The target is a nucleoside 2-deoxyribosyltransferase from Bacteroidota.

Target sequence: MKAYISISYQKRRSLNTAITAIMTVLEEHQIESLVFVDQHKFEPEQEQEMMQAALASLDQCDILIAETSHKGIGIGIEAGYAKAKQKPVVYLRHKESEHSTTLSGVSDYAVIYKSADDLQQQLHNVVKEILLQPVAVASNS

Starting nanobody, numbered sequentially along the chain: QVQLVESGGGLVQAEGSLRLSCLVSGDDFEYGNLGWYRQAPGKQREFVARINFNGRPTYADSVRGRFTISKDNSKKTLYLQMGSLQPEDTAVYYCRLLRRGEYWGQGTQVTVSS

The two are predicted to dock like this:
């Protein structure tokens, strides 16, 4: 199972603590993480190639986690694509950052966190819930 | 500390209706994963319905079309409207909240007589 971590390209460095926390939780659940902006370098004139590669990478993932503490149009495009492909979408942001009605509205789960530890605690339970779906006859967790 | 309190259970005739409520204390309600589970005597606890933070419901096949889950964020209350009740719906019904922790109510008895 593989999770696509969608984040602001321009603000990626300011999100190291959050991304590390997300990747830690995913590893504990044996879920491979992909941070697209970390793996690909594109020149400015390669906008089509960049977006084609991003969506192709997302096609190979089962879950989208949208870190929206710094908003970006790219995050919205990727979340909308994941939703259209019926992939679980997690709306994730720091408590003090601006709320996104658009990202919230297309998401299946939310993690509004106040610290890296709080992020991990909440996301752990979200991942557990995702791994249990779909359930016609529920098991106790 | 998060606490969940169910109410609305009771004895009802087959084809009857009941509405269950679950009042949640604490601040984990709005963005939490909320659901109803049930346990009949001698059986394992089973999923009934859940509702995500945006209000989108999911139902077990056995209750789809008969039960409706809903929530009211301002009242921090989760609901289960149960219609067309049958004897096999007899169980203790539990509400569940999952966010920072996993929380369960103490349960409310629903008994459907033939």
């Amino acid at each position: 199972m593989k999770a696509y971590i969608s984040i602001s390209y321009q603000k990626r460095r300011s999100l190291n603590t959050a991304i590390t926390a997300i990747m830690t939780v995913l590893e504990e659940h044996q879920i491979e993480s992909l941070v697209f902006v970390d793996q690909h370098k594109f020149e400015p004139e390669q906008e089509q190639e960049m977006m084609q590669a991003a969506l192709a990478s997302l096609d190979q993932c089962d879950i989208l986690i949208a870190e929206t503490s710094h908003k970006g149009i790219g995050i919205g495009i990727e979340a909308g694509y994941a939703k259209a492909k019926q992939k679980p979408v997690v709306y994730l942001r720091h408590k003090e950052s601006e709320h996104s009605t658009t990202l919230s509205g297309v998401s299946d789960y939310a993690v509004i966190y106040k610290s890296a530890d709080d992020l991990q605690q909440q996301l752990h339970n979200v991942v557990k819930e995702i791994l249990l779906q779909p359930v016609a006859v529920a098991s106790n967790s | 500390q998060v606490q969940l309190v169910e109410s609305g259970g009771g004895l009802v005739q087959a084809e009857g209706s009941l509405r269950l409520s679950c009042l949640v204390s604490g601040d984990d309600f709005e963005y939490g994963n909320l659901g109803w589970y049930r346990q009949a005597p001698g059986k394992q606890r089973e999923f009934v319905a859940r509702i995500n933070f945006n209000g989108r419901p999911t139902y077990a096949d056995s209750v789809r079309g008969r039960f409706t889950i809903s929530k009211d964020n301002s009242k921090k209350t989760l609901y289960l409207q149960m219609g067309s009740l049958q004897p096999e719906d007899t169980a203790v019904y539990y509400c569940r909240l999952l966010r920072r922790g996993e929380y369960w109510g103490q349960g409310t008895q629903v008994t459907v007589s033939s």

All structures and binding changes here were predicted by computer, not measured in the lab.

## Variant 1: L98T

L98T, in the binder's CDR3, was predicted to strengthen binding. The leucine had rested against target residues N125 and E129, whereas threonine hydrogen-bonded to E129. A small, uncharged side chain may fit well beside this acidic group. Although binder R56 lost a hydrogen bond to the backbone of target S107, the mutation was carried forward.

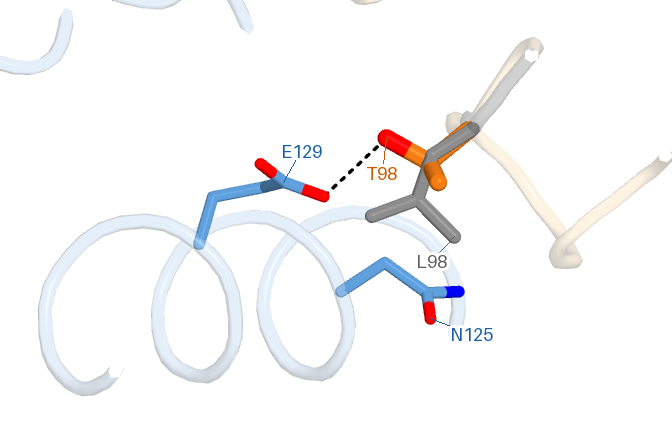
L98T beside target N125 and E129, with the old side chain in gray, the new one in orange and target residues in blue. Here and below, any dashes link polar atoms that lie close in one sampled model; the description keeps to bonds found in a majority of the models.

## Variant 2: R100Y

With R100Y in CDR3, the binder was expected to bind much less readily. Arginine had formed a salt bridge with target D118. Tyrosine hydrogen-bonded to target D118 and Q122 and lay against Q121, but these neutral contacts apparently could not replace the charge pair.

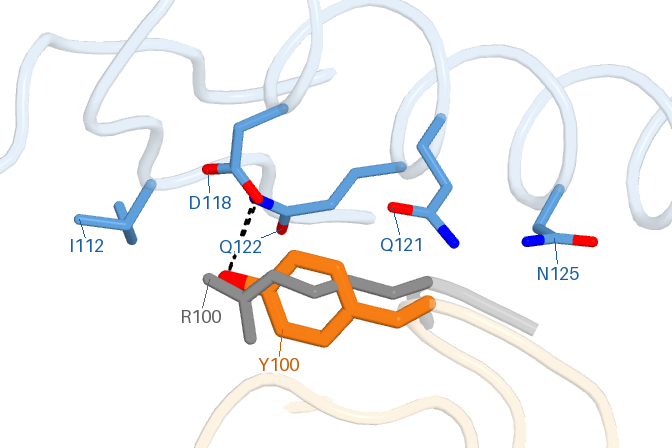
R100Y with target D118, Q121, Q122 and N125.

## Variant 3: N54E

The N54E variant's predicted affinity rose above that of the best design so far. In CDR2, asparagine had hydrogen-bonded to the backbone of target S104. Glutamate both hydrogen-bonded to that serine and nestled against it, perhaps helped by its longer reach. E54 was kept alongside T98.

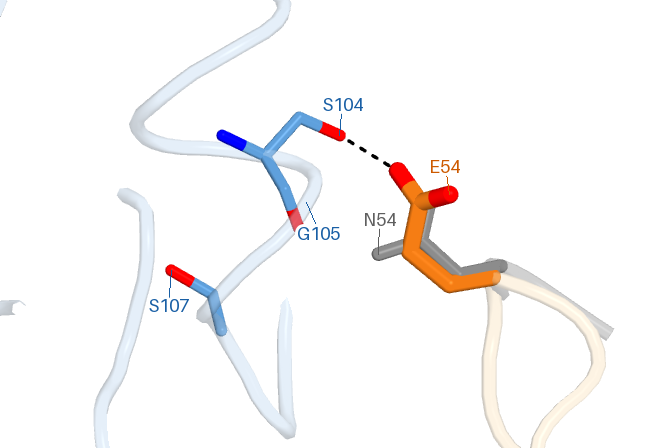
N54E with target S104, G105 and S107.

## Variant 4: R56Q

R56Q sharply weakened predicted binding. This CDR2 arginine had sat near the like charge of target K83, but it also formed a salt bridge with target D108. With glutamine, no reliable binding pose emerged, suggesting that the attraction had mattered more than the repulsion.

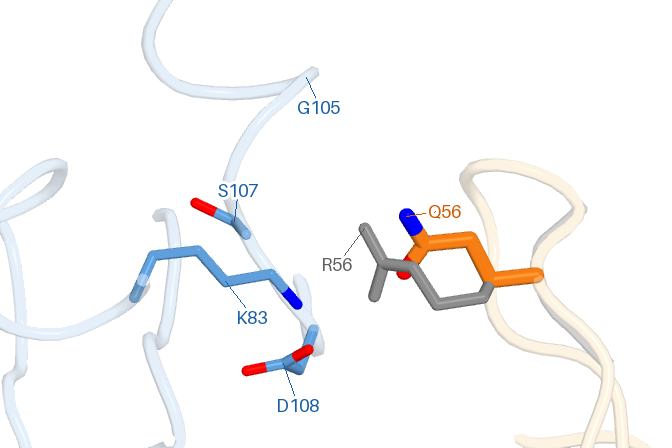
R56Q overlaid on the earlier pose, with target K83, S107 and D108.

## Variant 5: R96Y

Carrying R96Y in CDR3, the binder was predicted to engage the target far less readily. Arginine had made a salt bridge with target E129, which tyrosine only grazed. An aromatic ring seems a poor substitute for a flexible, positive side chain here.

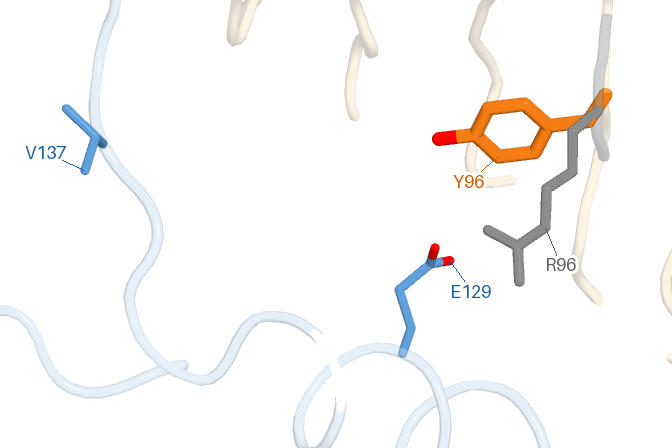
R96Y with target E129 and V137.

## Variant 6: R50W

The R50W variant's computed affinity fell below that of the best design so far. This CDR2 arginine had no consistent contact with the target, and tryptophan merely brushed target Y109 and Q133. The contacts do not explain the decline.

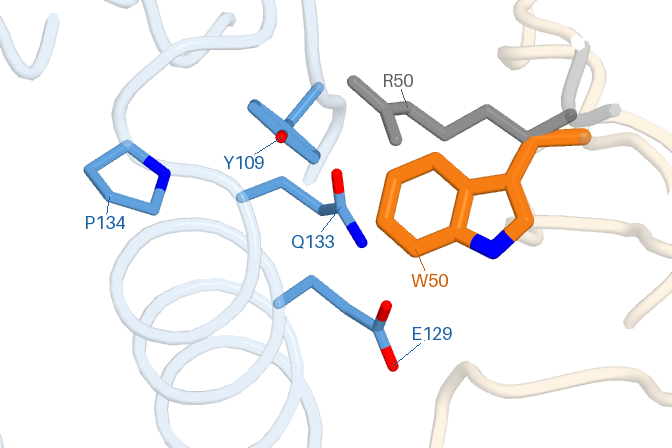
R50W with target Y109, E129 and Q133.

## Variant 7: T98D

T98D greatly weakened modelled binding. Threonine had hydrogen-bonded to target E129, while the aspartate variant could not be placed on the target with confidence. The two side chains are similar in size, so repulsion between the new negative charge and E129 is the likely cause.

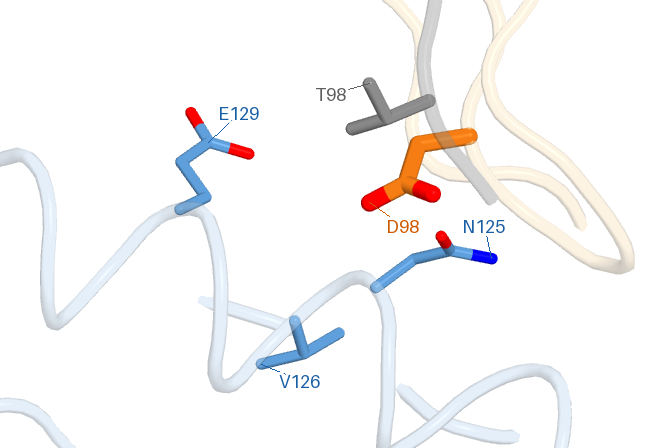
T98D with target N125, V126 and E129.

## Variant 8: G32S, F53L and T98V

With G32S, F53L and T98V together, the binder was expected to bind more readily. Neither glycine nor serine at CDR1 position 32 made steady contact. In CDR2, F53 had spread across target Y91, S104 and S107 through A110, whereas leucine rested on A110 alone. V98 exchanged threonine's hydrogen bond for packing against target N125, V126 and E129.

The pose also shifted. Binder N33 gained a hydrogen bond to the backbone of target A110, and framework residue Y37 gained bonds to target E129 and Q133. Binder N52 lost its bond to the target's D108 backbone, and binder R99 lost those to target I112 and Q122. The new seating may explain the gain, but no single mutation can take the credit. All three were carried forward.

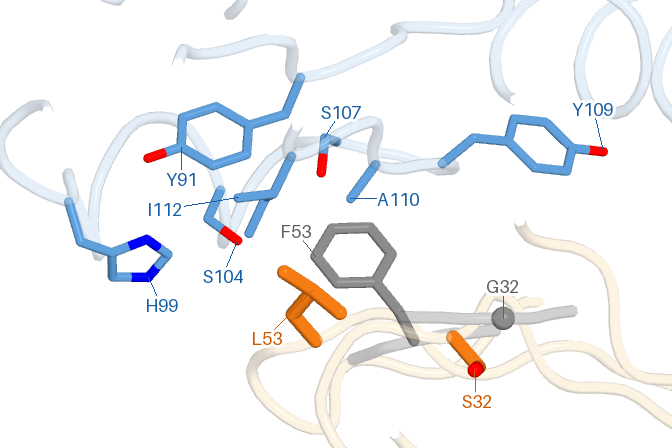
F53L and G32S with target residues including Y91, S104, Y109 and A110.

## Variant 9: E54N, V98L and R100S

Combining E54N, V98L and R100S sent predicted affinity far below that of the best design so far. E54 had been hydrogen-bonding to target H99 and S104, and asparagine kept only the bond to S104. L98 packed against target E129 but no longer N125 or V126. S100 reduced the salt bridge with target D118 to a hydrogen bond. Any of these losses could have contributed.

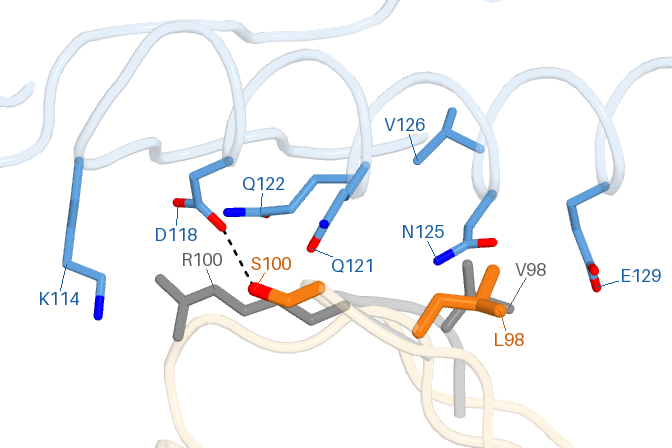
R100S and V98L with target residues including D118, N125, V126 and E129.

## Variant 10: E54G

E54G was predicted to weaken binding substantially. Glutamate had hydrogen-bonded to target H99 and S104 while lying against T101, S104 and G105. Glycine, with no side chain, scarcely reached S104. Binder N52 also lost its bond to the backbone of target G105, so E54 may help seat the surrounding loop.

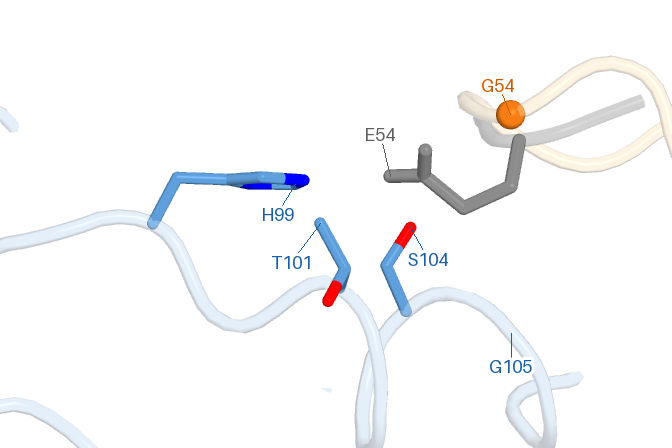
E54G with target H99, T101, S104 and G105.

## Variant 11: L53E, R99E and R100K

With L53E, R99E and R100K, the binder was expected to bind far less readily, and no dependable pose was found. Previously, L53 had rested on target A110, R99 had made a backbone hydrogen bond with target N125, and R100 had paired with target D118. Lysine preserved the positive charge, but two new acids may have been unwelcome on a surface bearing D108, D118 and E129. Their separate effects are unknown.

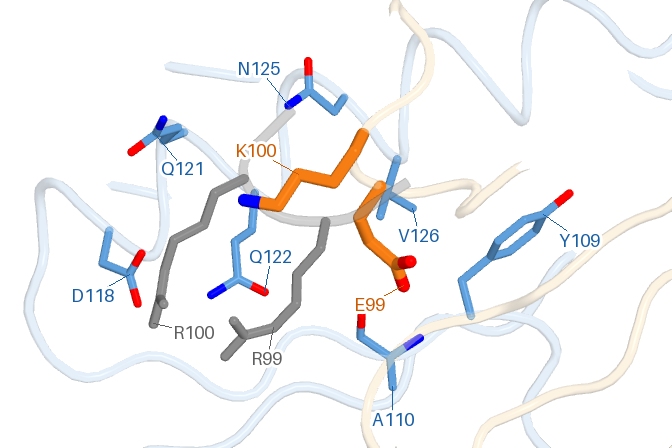
R100K and R99E overlaid on the earlier pose, with target residues including D118, Q122 and N125.

## Variant 12: E54H

The E54H variant's modelled affinity dropped well below that of the best design so far. Histidine touched target S104 and hydrogen-bonded to its backbone, but lost glutamate's contacts with target H99, T101 and G105. The pose shifted, creating some contacts while breaking the bonds from binder N33 to target A110 and from binder Y37 to target E129. A polar ring apparently could not stand in for the carboxylate.

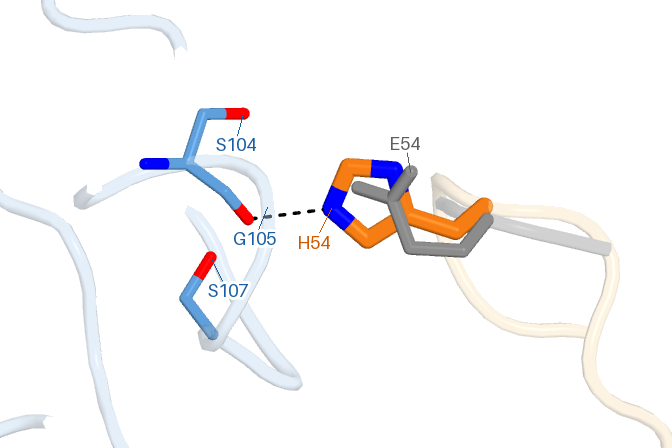
E54H with target S104, G105 and S107, with the old binder overlaid on the new pose.

## Variant 13: L53T, E54R and G101R

Together, L53T, E54R and G101R severely weakened predicted binding and left no credible pose. L53 had contacted target A110, E54 had bonded to target H99 and S104, and G101 in CDR3 had only skimmed target N125. Reversing the charge at position 54 is a plausible cause, though the other mutations may share responsibility.

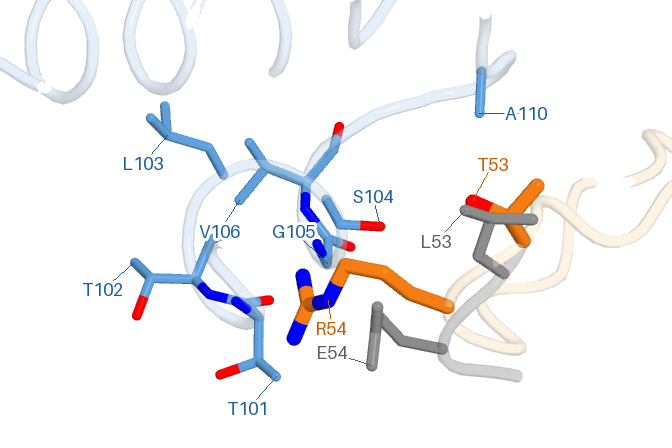
E54R and L53T overlaid on the earlier pose, with target residues including T101, S104, G105 and A110.

## Variant 14: L53K

With L53K, the binder was predicted to bind much less readily. Leucine had sat against target A110, and the lysine variant had no trustworthy pose. Alanine's methyl group offers nothing to offset a charge, so this spot probably prefers a nonpolar partner.

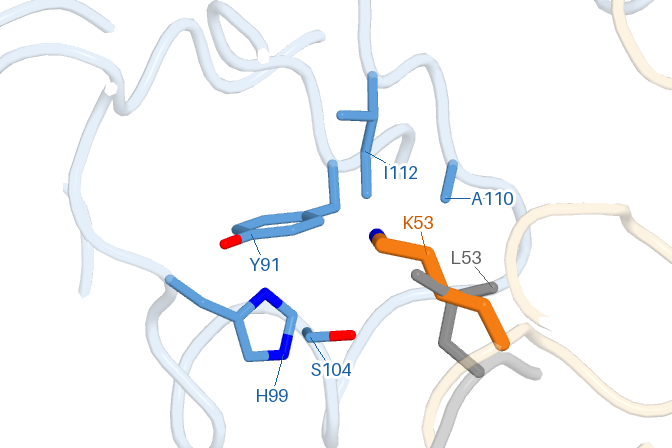
L53K overlaid on the earlier pose, with target residues including Y91, A110 and I112.

## Variant 15: E54V

The E54V variant's expected affinity sank far below that of the best design so far. Valine still packed against target S104, but its side chain could not make glutamate's hydrogen bonds to target H99 and S104. Binder N52 again lost its bond to target G105. Nonpolar contact alone seems insufficient here.

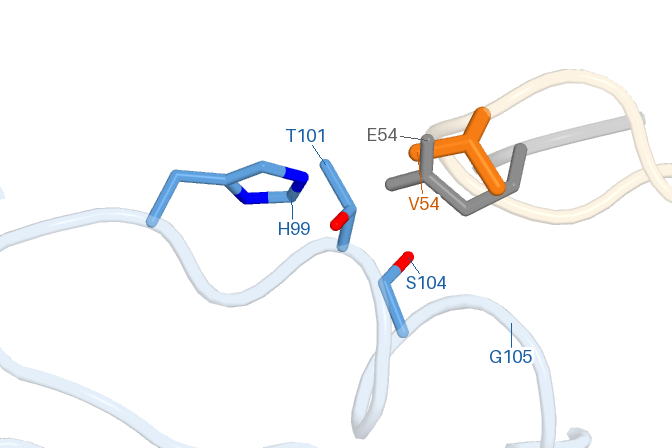
E54V with target H99, T101, S104 and G105.

## Variant 16: L53F, R99G and R100S

L53F, R99G and R100S together greatly weakened computed binding, leaving the pose uncertain. They replaced the leucine on target A110, the arginine making a backbone bond with target N125, and the arginine paired with target D118. Phenylalanine had been tolerated in earlier designs, so suspicion falls more on the lost CDR3 charges, though this variant cannot separate the causes.

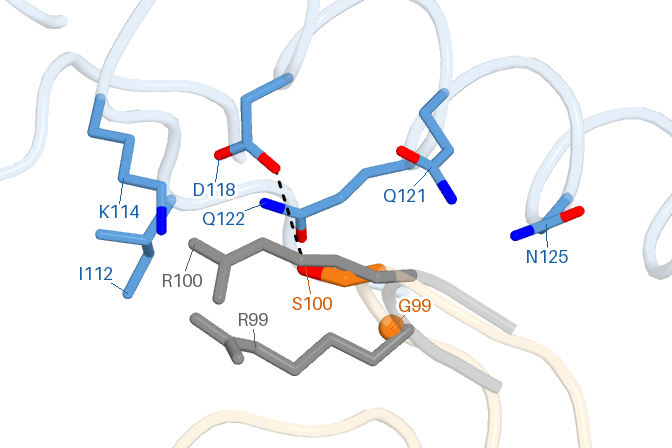
R100S and R99G with target residues including D118, Q121, Q122 and N125.

## Variant 17: G101D

With G101D, the binder was expected to bind less readily. Aspartate, like glycine, made only glancing contact with target N125. Nearby, binder V98 and E102 lost their packing against target V126 and K128, respectively, although binder R99 regained a bond to the backbone of target I112. Glycine's flexibility may help CDR3 settle into place.

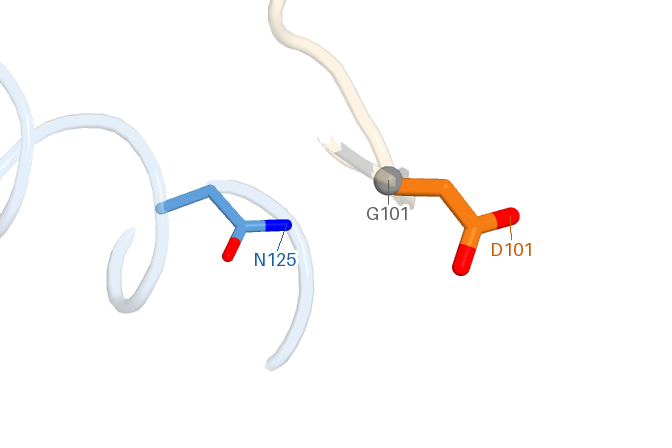
G101D beside target N125.

## Variant 18: N52V, L53I and R96Y

The combination of N52V, L53I and R96Y put predicted affinity far below that of the best design so far, with no convincing pose. N52 had hydrogen-bonded to the backbone of target S104, G105 and S107, which valine's side chain cannot do. L53 had rested on target A110, and R96 had paired with target E129. R96Y had already fared badly alone, so little can be concluded about the other two mutations.

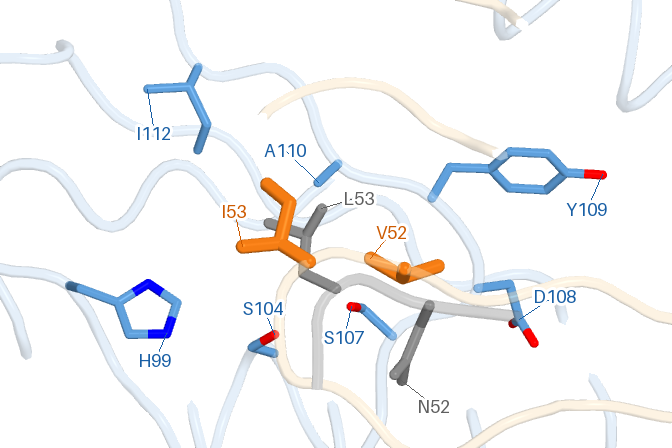
N52V and L53I with target residues including S104, S107 and A110.

## What this target wants

The best design overall was variant 8, which differed from the start by G32S, F53L, N54E and L98V. Its predicted binding was far stronger, and its interface was modelled with confidence.

Final sequence: QVQLVESGGGLVQAEGSLRLSCLVSGDDFEYSNLGWYRQAPGKQREFVARINLEGRPTYADSVRGRFTISKDNSKKTLYLQMGSLQPEDTAVYYCRLVRRGEYWGQGTQVTVSS

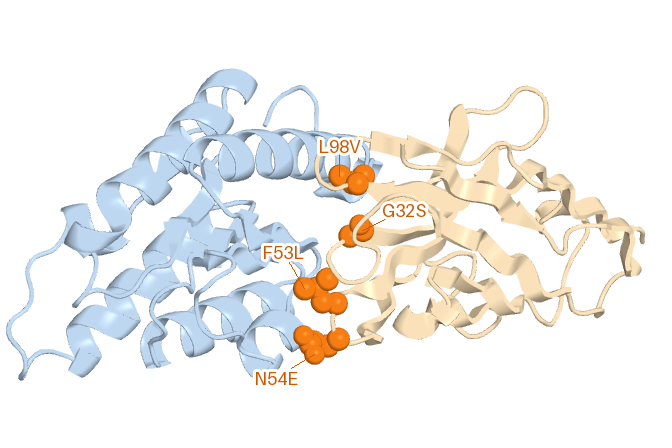
The final complex, with the target in pale blue, the binder in pale orange and side chains that differ from the start as orange spheres.

In CDR3, the predictions favored arginines at positions 96 and 100, paired with target E129 and D118. Position 98 suited a compact, uncharged residue beside target N125, V126 and E129. Glycine was preferred to aspartate at 101, and neighboring E102 formed a salt bridge with target K128.

In CDR2, they favored glutamate at 54, hydrogen-bonding to target H99 and S104, and a hydrophobic residue at 53 against target A110. Arginines at 50 and 56 both outperformed their replacements, although in the final pose it was R50 that paired with target D108. Binder N52, N33 and Y37 supplied further hydrogen bonds, but were never tested individually.

The predictions argued against trading the arginines at 50, 96 or 100 for aromatic rings, placing an acid at 98 or a charge at 53, and giving up the glutamate at 54.